User: How does this starting minibinder sit on its target, a Gfo/Idh/MocA-like oxidoreductase N-terminal domain-containing protein from Bacteroidota?

Target: MNQILNVGLASFGMSGRVFHAPFIANHSFFKLYAIVERSNNYSREKYPQSKLYRSFDELLNDEAIDLIVVNTPVQTHYDFAKKALLHKKMYWLKNHLPQMATKPKNSIN

Starting design: MTEREKIYKESLKEAVEIYKEKGFSKNEIGKYVLAAAPLFKEEGLSDDFDEDDYKKARKIGNEVLDEVLEEEEN

Predicted complex (target, then binder):
């Protein structure tokens, strides 16, 4: 029996809407469990059964989430990947292959 | 092997080593590796990702799993 990985999507921008959400929702290994939208509700039309969170921290604190897709701006990748590992979650970095992000020179801090 | 494939394999290997060290199960890591296949085609998200690209990514993923999780004798 296949175990399903619960996936949290850290952003619902163009790549999240066009690629990440459809790929995850239709893949037999995954469940699109949660989506972060800081101020919009666009995900409710196609993914009403996913949880809507307003921050990355809410993904981190949900014990049911196994994998976080970090599809946010590149300057957040290092911090978000580090936090995901501290909460015992796997992660994917948009526009980077699956590894620890290099610490950015121009972090948003 | 193309430069993009080489970078993909090296990055995937690093991630799998980290997850192994952190105590993730082989099954969890295996599913993670399979999920990485579409990210191999990052620039062309879904618009030109074909069956051959998916086969290449899956093959690389299996190589990484064998090399990192099953480094037994040959």
């Amino acid at each position: 029996m296949n175990q399903i990985l619960n996936v949290g999507l850290a952003s619902f921008g163009m790549s999240g809407r066009v690629f990440h959400a459809p790929f995850i929702a239709n893949h037999s290994f995954f469940k699109l469990y949660a989506i972060v939208e800081r101020s919009n509700n666009y995900s409710r039309e196609k993914y009403p059964q996913s949880k809507l969170y307003r921050s990355f921290d809410e993904l981190l604190n949900d014990e049911a989430i196994d994998l976080i897709v970090v599809n946010t701006p590149v300057q957040t990748h290092y911090d978000f990947a580090k936090k995901a590992l501290l909460h015992k979650k796997m992660y994917w970095l948009k526009n980077h292959l699956p590894q620890m992000a290099t610490k950015p020179k121009n972090s948003i801090n | 092997m193309t430069e993009r494939e080489k970078i993909y394999k090296e990055s995937l290997k690093e991630a799998v080593e980290i997850y192994k060290e952190k105590g993730f199960s082989k099954n969890e890591i295996g599913k993670y590796v399979l999920a990485a296949a579409p990210l191999f085609k990052e620039e062309g998200l879904s618009d030109d990702f074909d069956e051959d690209d998916y086969k290449k990514a899956r093959k690389i993923g299996n190589e990484v799993l064998d090399e990192v999780l099953e480094e037994e004798e040959n």

Reply: The binder's first helix lies along target Leu85, Tyr91 and Leu97 to Gln99. A loop meets target Lys88 to Met90, and the second helix covers a hydrophobic patch including target Phe23, Phe29, Phe30 and Trp92. All structures and binding outcomes here are computed predictions, untested by experiment.

User: The first candidate is Y32L. Binder Tyr32 rests against target Leu67, Met90 and Trp92. What happens?

Reply: Predicted binding is reduced, and no reliable pose emerges. Leucine probably cannot fill the space the ring occupies. The starting design remains the baseline.

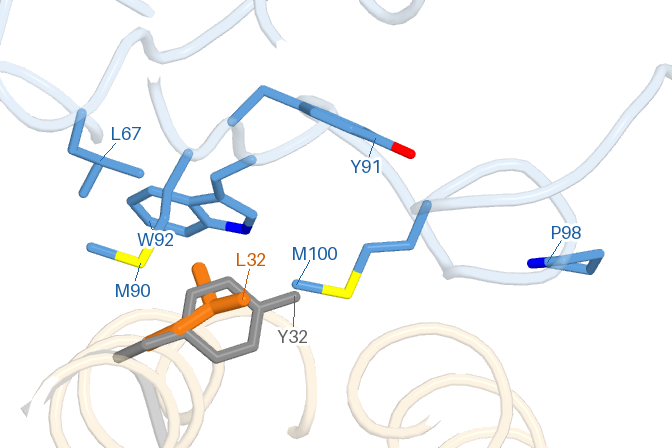
Y32L near target Leu67, Met90 and Trp92, with the old side chain gray, the new one orange and target residues blue. The close-ups each come from a single predicted structure, whose polar contacts are dashed; the text counts only contacts that most of the models share.

User: What about P38I? The second-helix proline touches target Phe19 and Phe23.

Reply: Predicted affinity increases, making this the baseline. The pose shifts, and Ile38 meets target Phe23, His27, Phe29 and Phe30. Added hydrophobic surface, and perhaps a more regular helix, seem to outweigh lost hydrogen bonds to target Gln3 and Gln99.

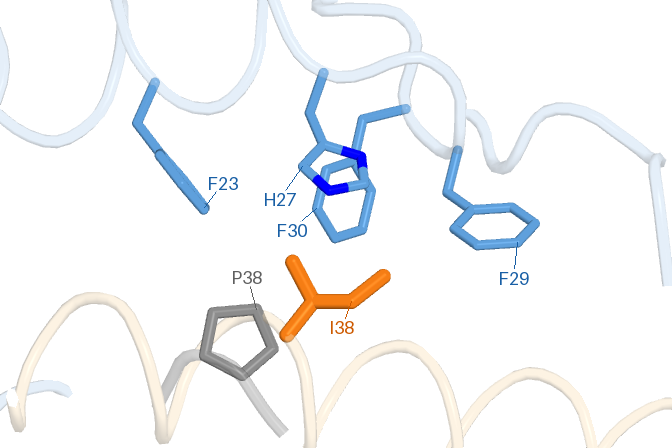
P38I by target Phe23, His27, Phe29 and Phe30, with the old binder laid onto the new pose.

User: Next come F24Y and E28P. Loop residue Phe24 contacts target Lys88, Lys89 and Met90, while Glu28 grazes Met90.

Reply: Predicted binding is sharply reduced, with no dependable pose. Proline may disturb the second helix, or the hydroxyl may fit poorly. Neither is kept.

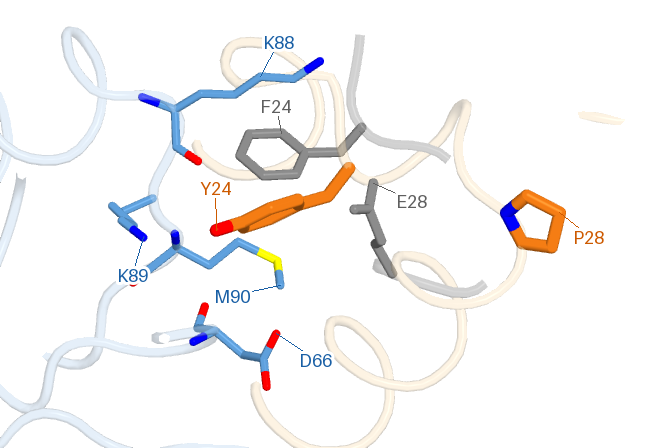
F24Y and E28P laid onto the earlier pose, near target Lys88, Lys89 and Met90.

User: And I18F, A35V and L39A? Ile18 touches target Leu85, Ala35 touches target Phe30, and Leu39 meets target Phe23, Phe30 and Trp92.

Reply: Predicted affinity decreases greatly, leaving no trustworthy pose. Valine could crowd Phe30 and alanine could leave a cavity, but no mutation is isolated. The baseline stands.

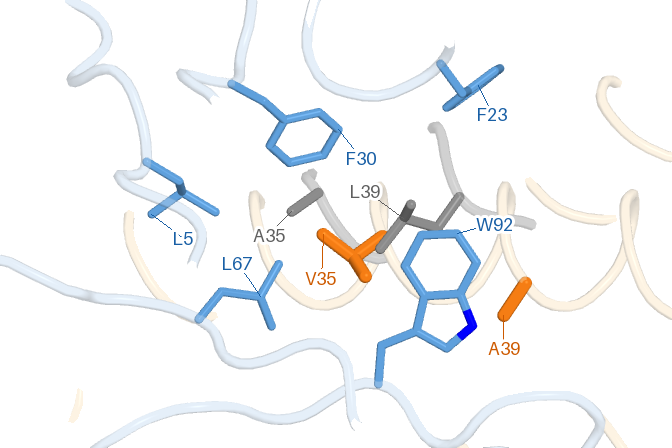
A35V and L39A near target Phe23, Phe30 and Trp92.

User: How does Y19F fare? Binder Tyr19 lies against target Leu85, Met90 and Tyr91, hydrogen-bonding to the Tyr91 backbone.

Reply: Predicted binding is improved, and the mutation is kept. The ring retains all three neighbours, while binder Tyr32 now bonds to that backbone. Removing one hydroxyl may make room for the other.

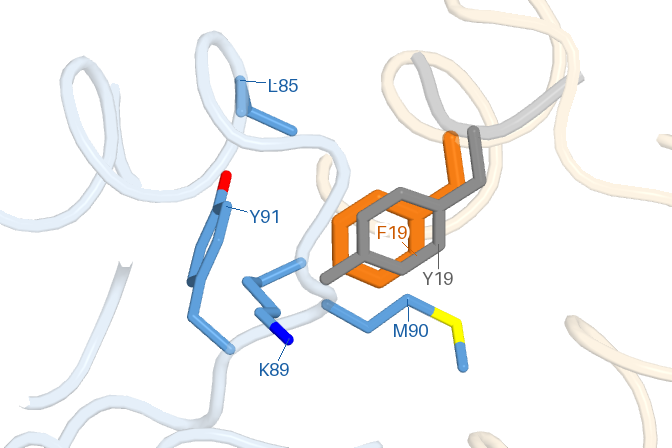
Y19F beside target Leu85, Met90 and Tyr91.

User: What of E42I, where the second-helix glutamate touches target Phe23?

Reply: Predicted binding is essentially unchanged, so the baseline stays. Ile42 reaches target Phe19 as well as Phe23, and binder Glu43 bonds to target His20, without evident benefit.

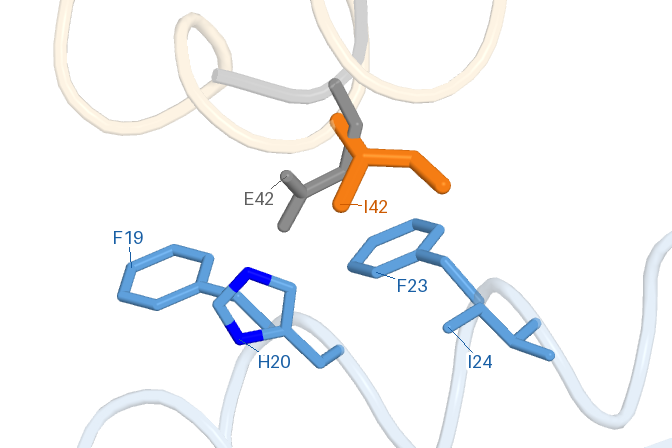
E42I near target Phe19, His20 and Phe23.

User: Then F19V? The binder's Phe19 contacts target Leu85, Met90 and Tyr91.

Reply: There is a large decrease in predicted affinity, and the pose becomes uncertain. Valine is probably too short to bridge residues that either aromatic ring reaches. Phenylalanine stays.

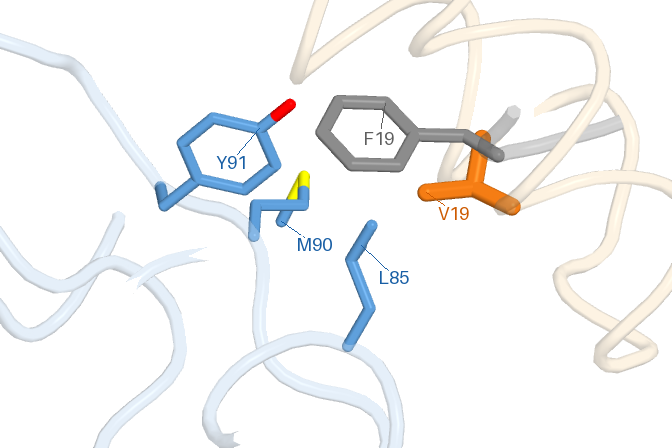
F19V beside target Leu85, Met90 and Tyr91.

User: Another candidate pairs I18W with K22I in the first helix. Ile18 touches target Leu85, which Lys22 only brushes.

Reply: Predicted affinity increases, and both join the baseline. Trp18 spans target Leu85, Met100, Asn106 and Ile108, while Ile22 meets target Leu85 and Lys88. Together they plausibly bury more nonpolar surface, though their shares are unknown.

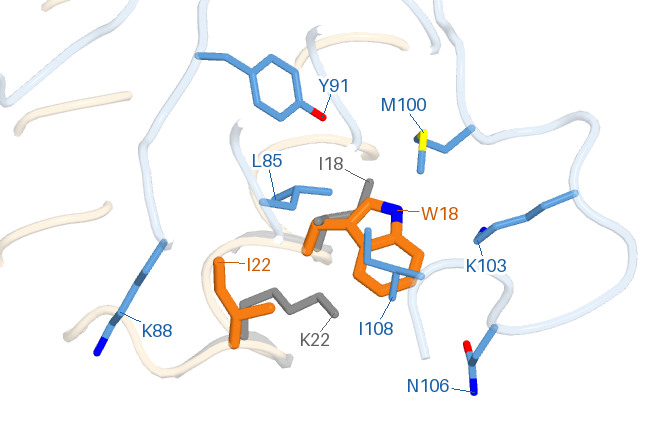
I18W and K22I near target Leu85, Lys88, Met100, Asn106 and Ile108.

User: What does F40Y do? Phe40 leans against target His96.

Reply: It leaves predicted binding about the same and is not kept. Tyr40 holds that contact, and its hydroxyl apparently adds little.

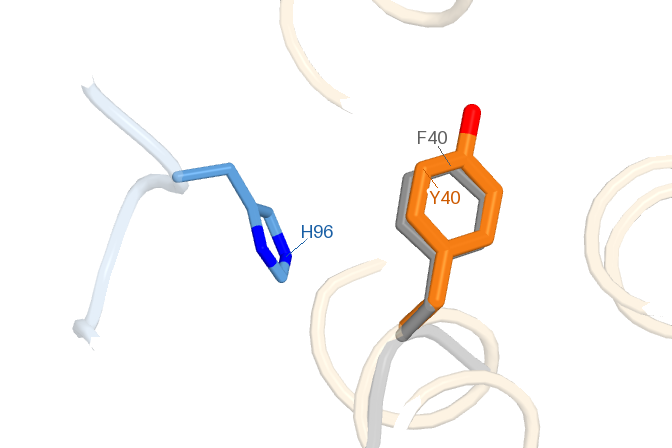
F40Y next to target His96.

User: And F24R with L34K? Phe24 covers target Lys88 to Met90, and Leu34 touches target Phe29.

Reply: Predicted binding is reduced, so both are dropped. Arg24 bonds to the target's Lys88 backbone and retains Met90 but loses Lys89, while Lys34 still meets Phe29. Positive charge may suit neither the lysine-bearing loop nor the aromatic patch.

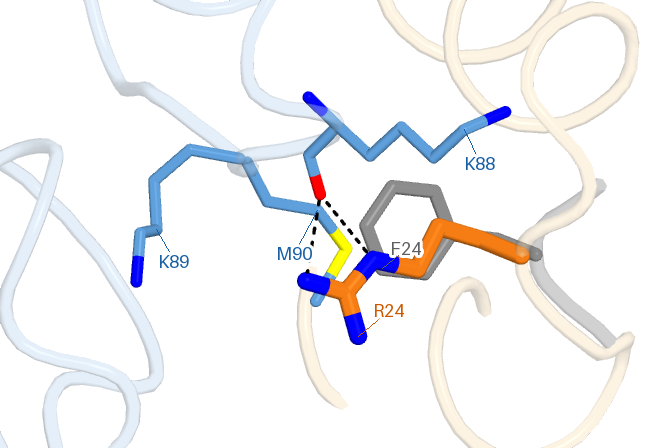
F24R beside target Lys88, Lys89 and Met90.

User: What about I7K? This first-helix isoleucine contacts target Leu97.

Reply: Predicted affinity holds roughly steady, as does the baseline. Lys7 only skims target His96 and Leu97, suggesting the original contact contributes little.

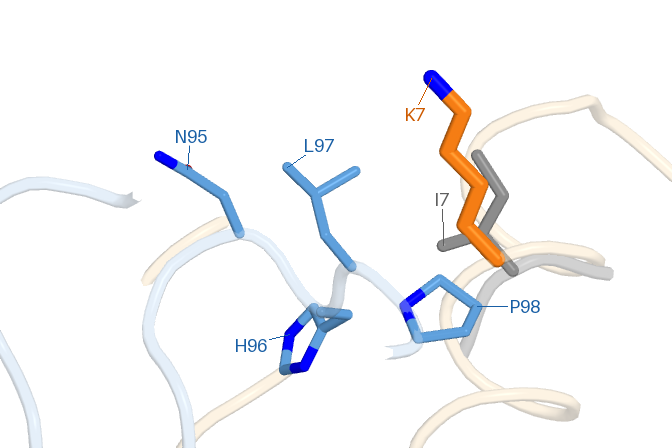
I7K near target His96 and Leu97.

User: Consider I22F, F24A and E43R. Ile22 meets target Leu85 and Lys88, and Phe24 covers target Lys88 to Met90. Glu43 touches target Trp92 and Lys94, and hydrogen-bonds to His96 and the Asn95 backbone.

Reply: Predicted affinity decreases steeply, with no credible pose, and none is kept. Losing the loop's ring, crowding position 22 or putting arginine near target Lys94 could each contribute.

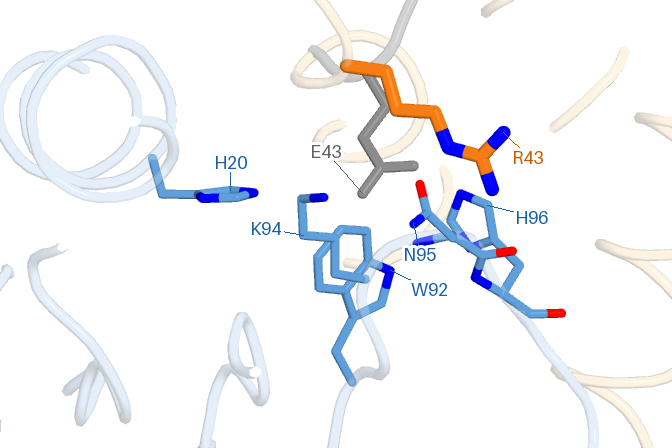
E43R laid onto the earlier pose, near target Trp92, Lys94, Asn95 and His96.

User: How does E42I do on the current baseline, where Glu42 touches target Phe19 and Phe23?

Reply: Predicted binding is again about unchanged, and glutamate stays. Ile42 keeps both neighbours. Binder Leu39 gains target Ile24, but it and binder Ile38 lose target Phe23, so the changes may cancel.

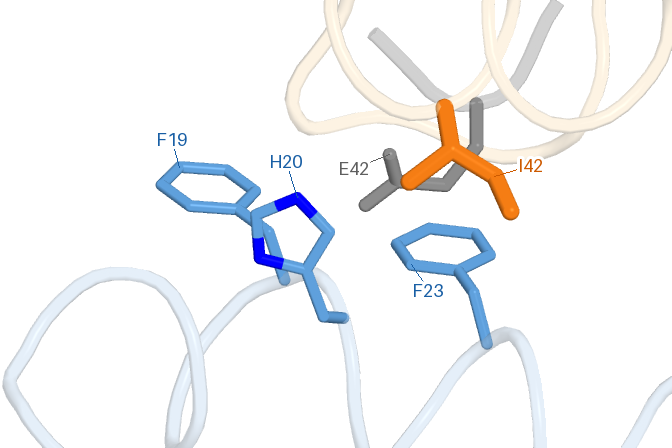
E42I beside target Phe19, His20 and Phe23.

User: What about I7R, A15M and F40K? The original residues touch target Leu97, Tyr91 and His96, respectively.

Reply: Predicted affinity decreases, and the baseline stands. Met15 still meets target Tyr91, but Arg7 and Lys40 make only glancing contacts, and binder Ser11 and Glu14 lose target Pro98. Methionine's bulk may displace the first helix, though it is not tested alone.

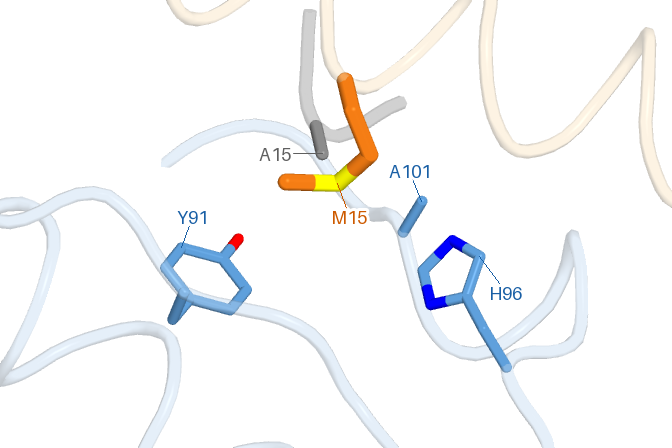
A15M near target Tyr91, His96 and Ala101.

User: And W18I, I38V and E43A? Trp18 spans target Leu85, Met100, Asn106 and Ile108. Ile38 meets target Phe23, His27, Phe29 and Phe30, while Glu43 engages target Trp92 and Lys94 to His96.

Reply: Predicted binding is greatly reduced, so all are discarded. Of those target partners, Ile18 keeps only Leu85, Val38 loses Phe29, and Ala43 retains only Trp92, without hydrogen bonds. The smaller side chains probably thin the interface collectively.

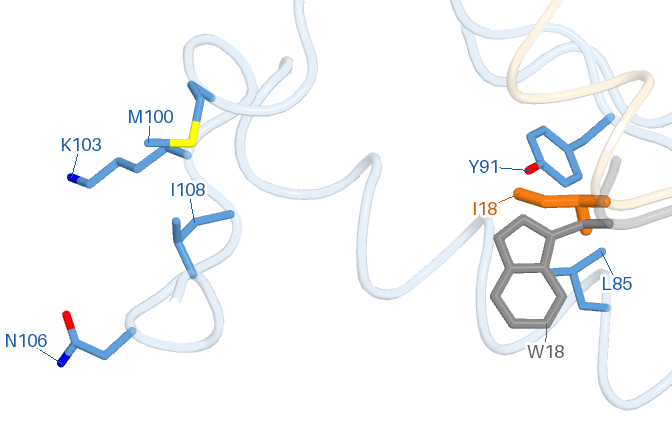
W18I near target Leu85, Met100, Asn106 and Ile108.

User: Next are I22V and F24L. Ile22 contacts target Leu85 and Lys88, and Phe24 contacts target Lys88 to Met90.

Reply: This pair decreases predicted affinity and is not kept. Val22 loses target Lys88 and Leu24 loses target Lys89, suggesting that reach matters here alongside hydrophobicity.

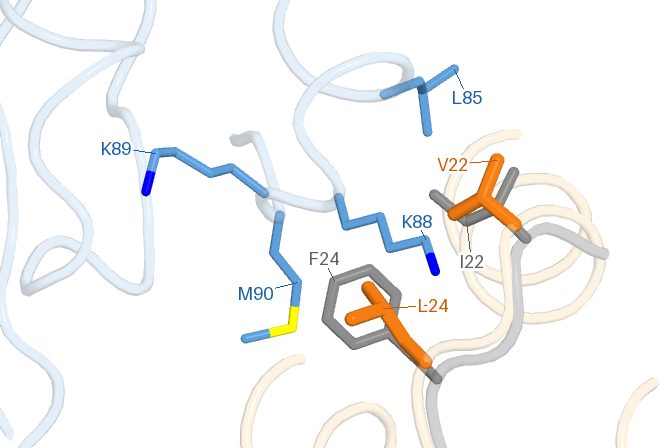
I22V and F24L beside target Leu85, Lys88, Lys89 and Met90.

User: What of Y32F with L39E? Tyr32 touches target Leu67, Met90 and Tyr91, bonding to the Tyr91 backbone. Leu39 sits among target Phe23, Phe30 and Trp92.

Reply: Predicted binding is strongly reduced, and no convincing pose remains. Burying a charge among aromatic rings is likely costly, and losing the hydroxyl may add to that. The baseline holds.

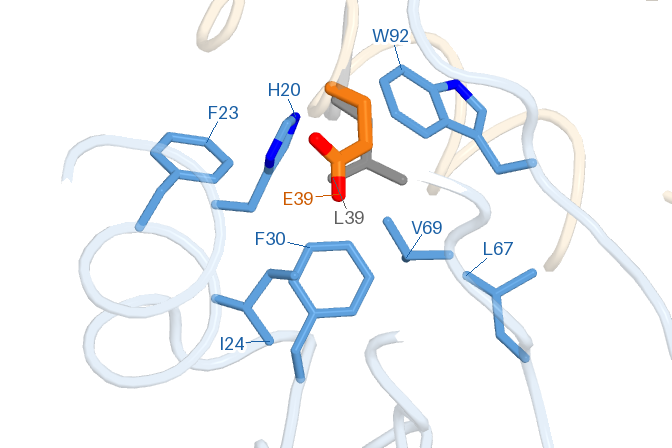
L39E laid onto the earlier pose, near target Phe23, Phe30 and Trp92.

User: And I29L, F40S and E42I? Ile29 has no consistent target partner, Phe40 touches target His96, and Glu42 meets target Phe19 and Phe23.

Reply: Predicted binding is improved, and all three enter the baseline. Leu29 stays clear of the target, Ser40 grazes target Trp92, and Ile42 meets target His20 and Phe23. Binder Leu39 trades target Phe23 for Ile24, while binder Lys41 gains Phe23. E42I alone is neutral, so its companions or the combination probably matter, but the contacts do not show how.

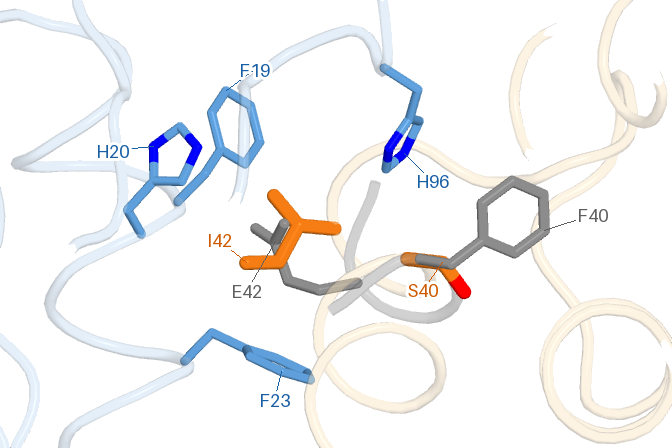
F40S and E42I near target Phe19, His20, Phe23 and His96.

User: Which design is best overall?

Reply: That candidate, which carries I18W, Y19F, K22I, I29L, P38I, F40S and E42I. Its predicted binding is greatly improved over the start, with a confidently modelled interface.

Final design: MTEREKIYKESLKEAVEWFKEIGFSKNELGKYVLAAAILSKIEGLSDDFDEDDYKKARKIGNEVLDEVLEEEEN

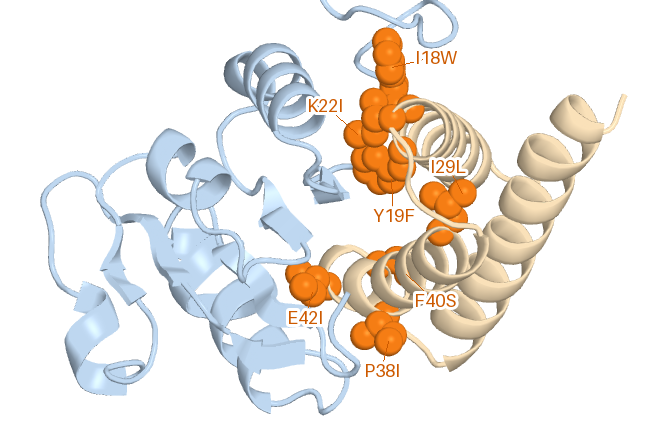
The whole final complex, with the target pale blue, the binder pale orange and side chains differing from the start as orange spheres.

User: So what does this target want from a binder?

Reply: The predictions favor two hydrophobic clusters. Around target Leu85 and Lys88 to Tyr91, they favor phenylalanine at binder position 19 and tyrosine at 32, which supplies a hydrogen bond to the target backbone. Trp18, Ile22 and Phe24 complete that binder cluster, though their support comes from combined mutations.

Against target Phe23, Phe29, Phe30 and Trp92, they favor isoleucine at binder position 38. Grouped mutations also suggest keeping small Ala35, nonpolar Leu39, and Glu43 for its polar contacts near target Lys94 and Asn95. Binder positions 7, 40 and 42 appear more tolerant.

The predictions argue against replacing the rings at 19 and 32 with smaller aliphatic side chains and, less directly, against shrinking other cluster residues or putting charge at 24, 34 or 39.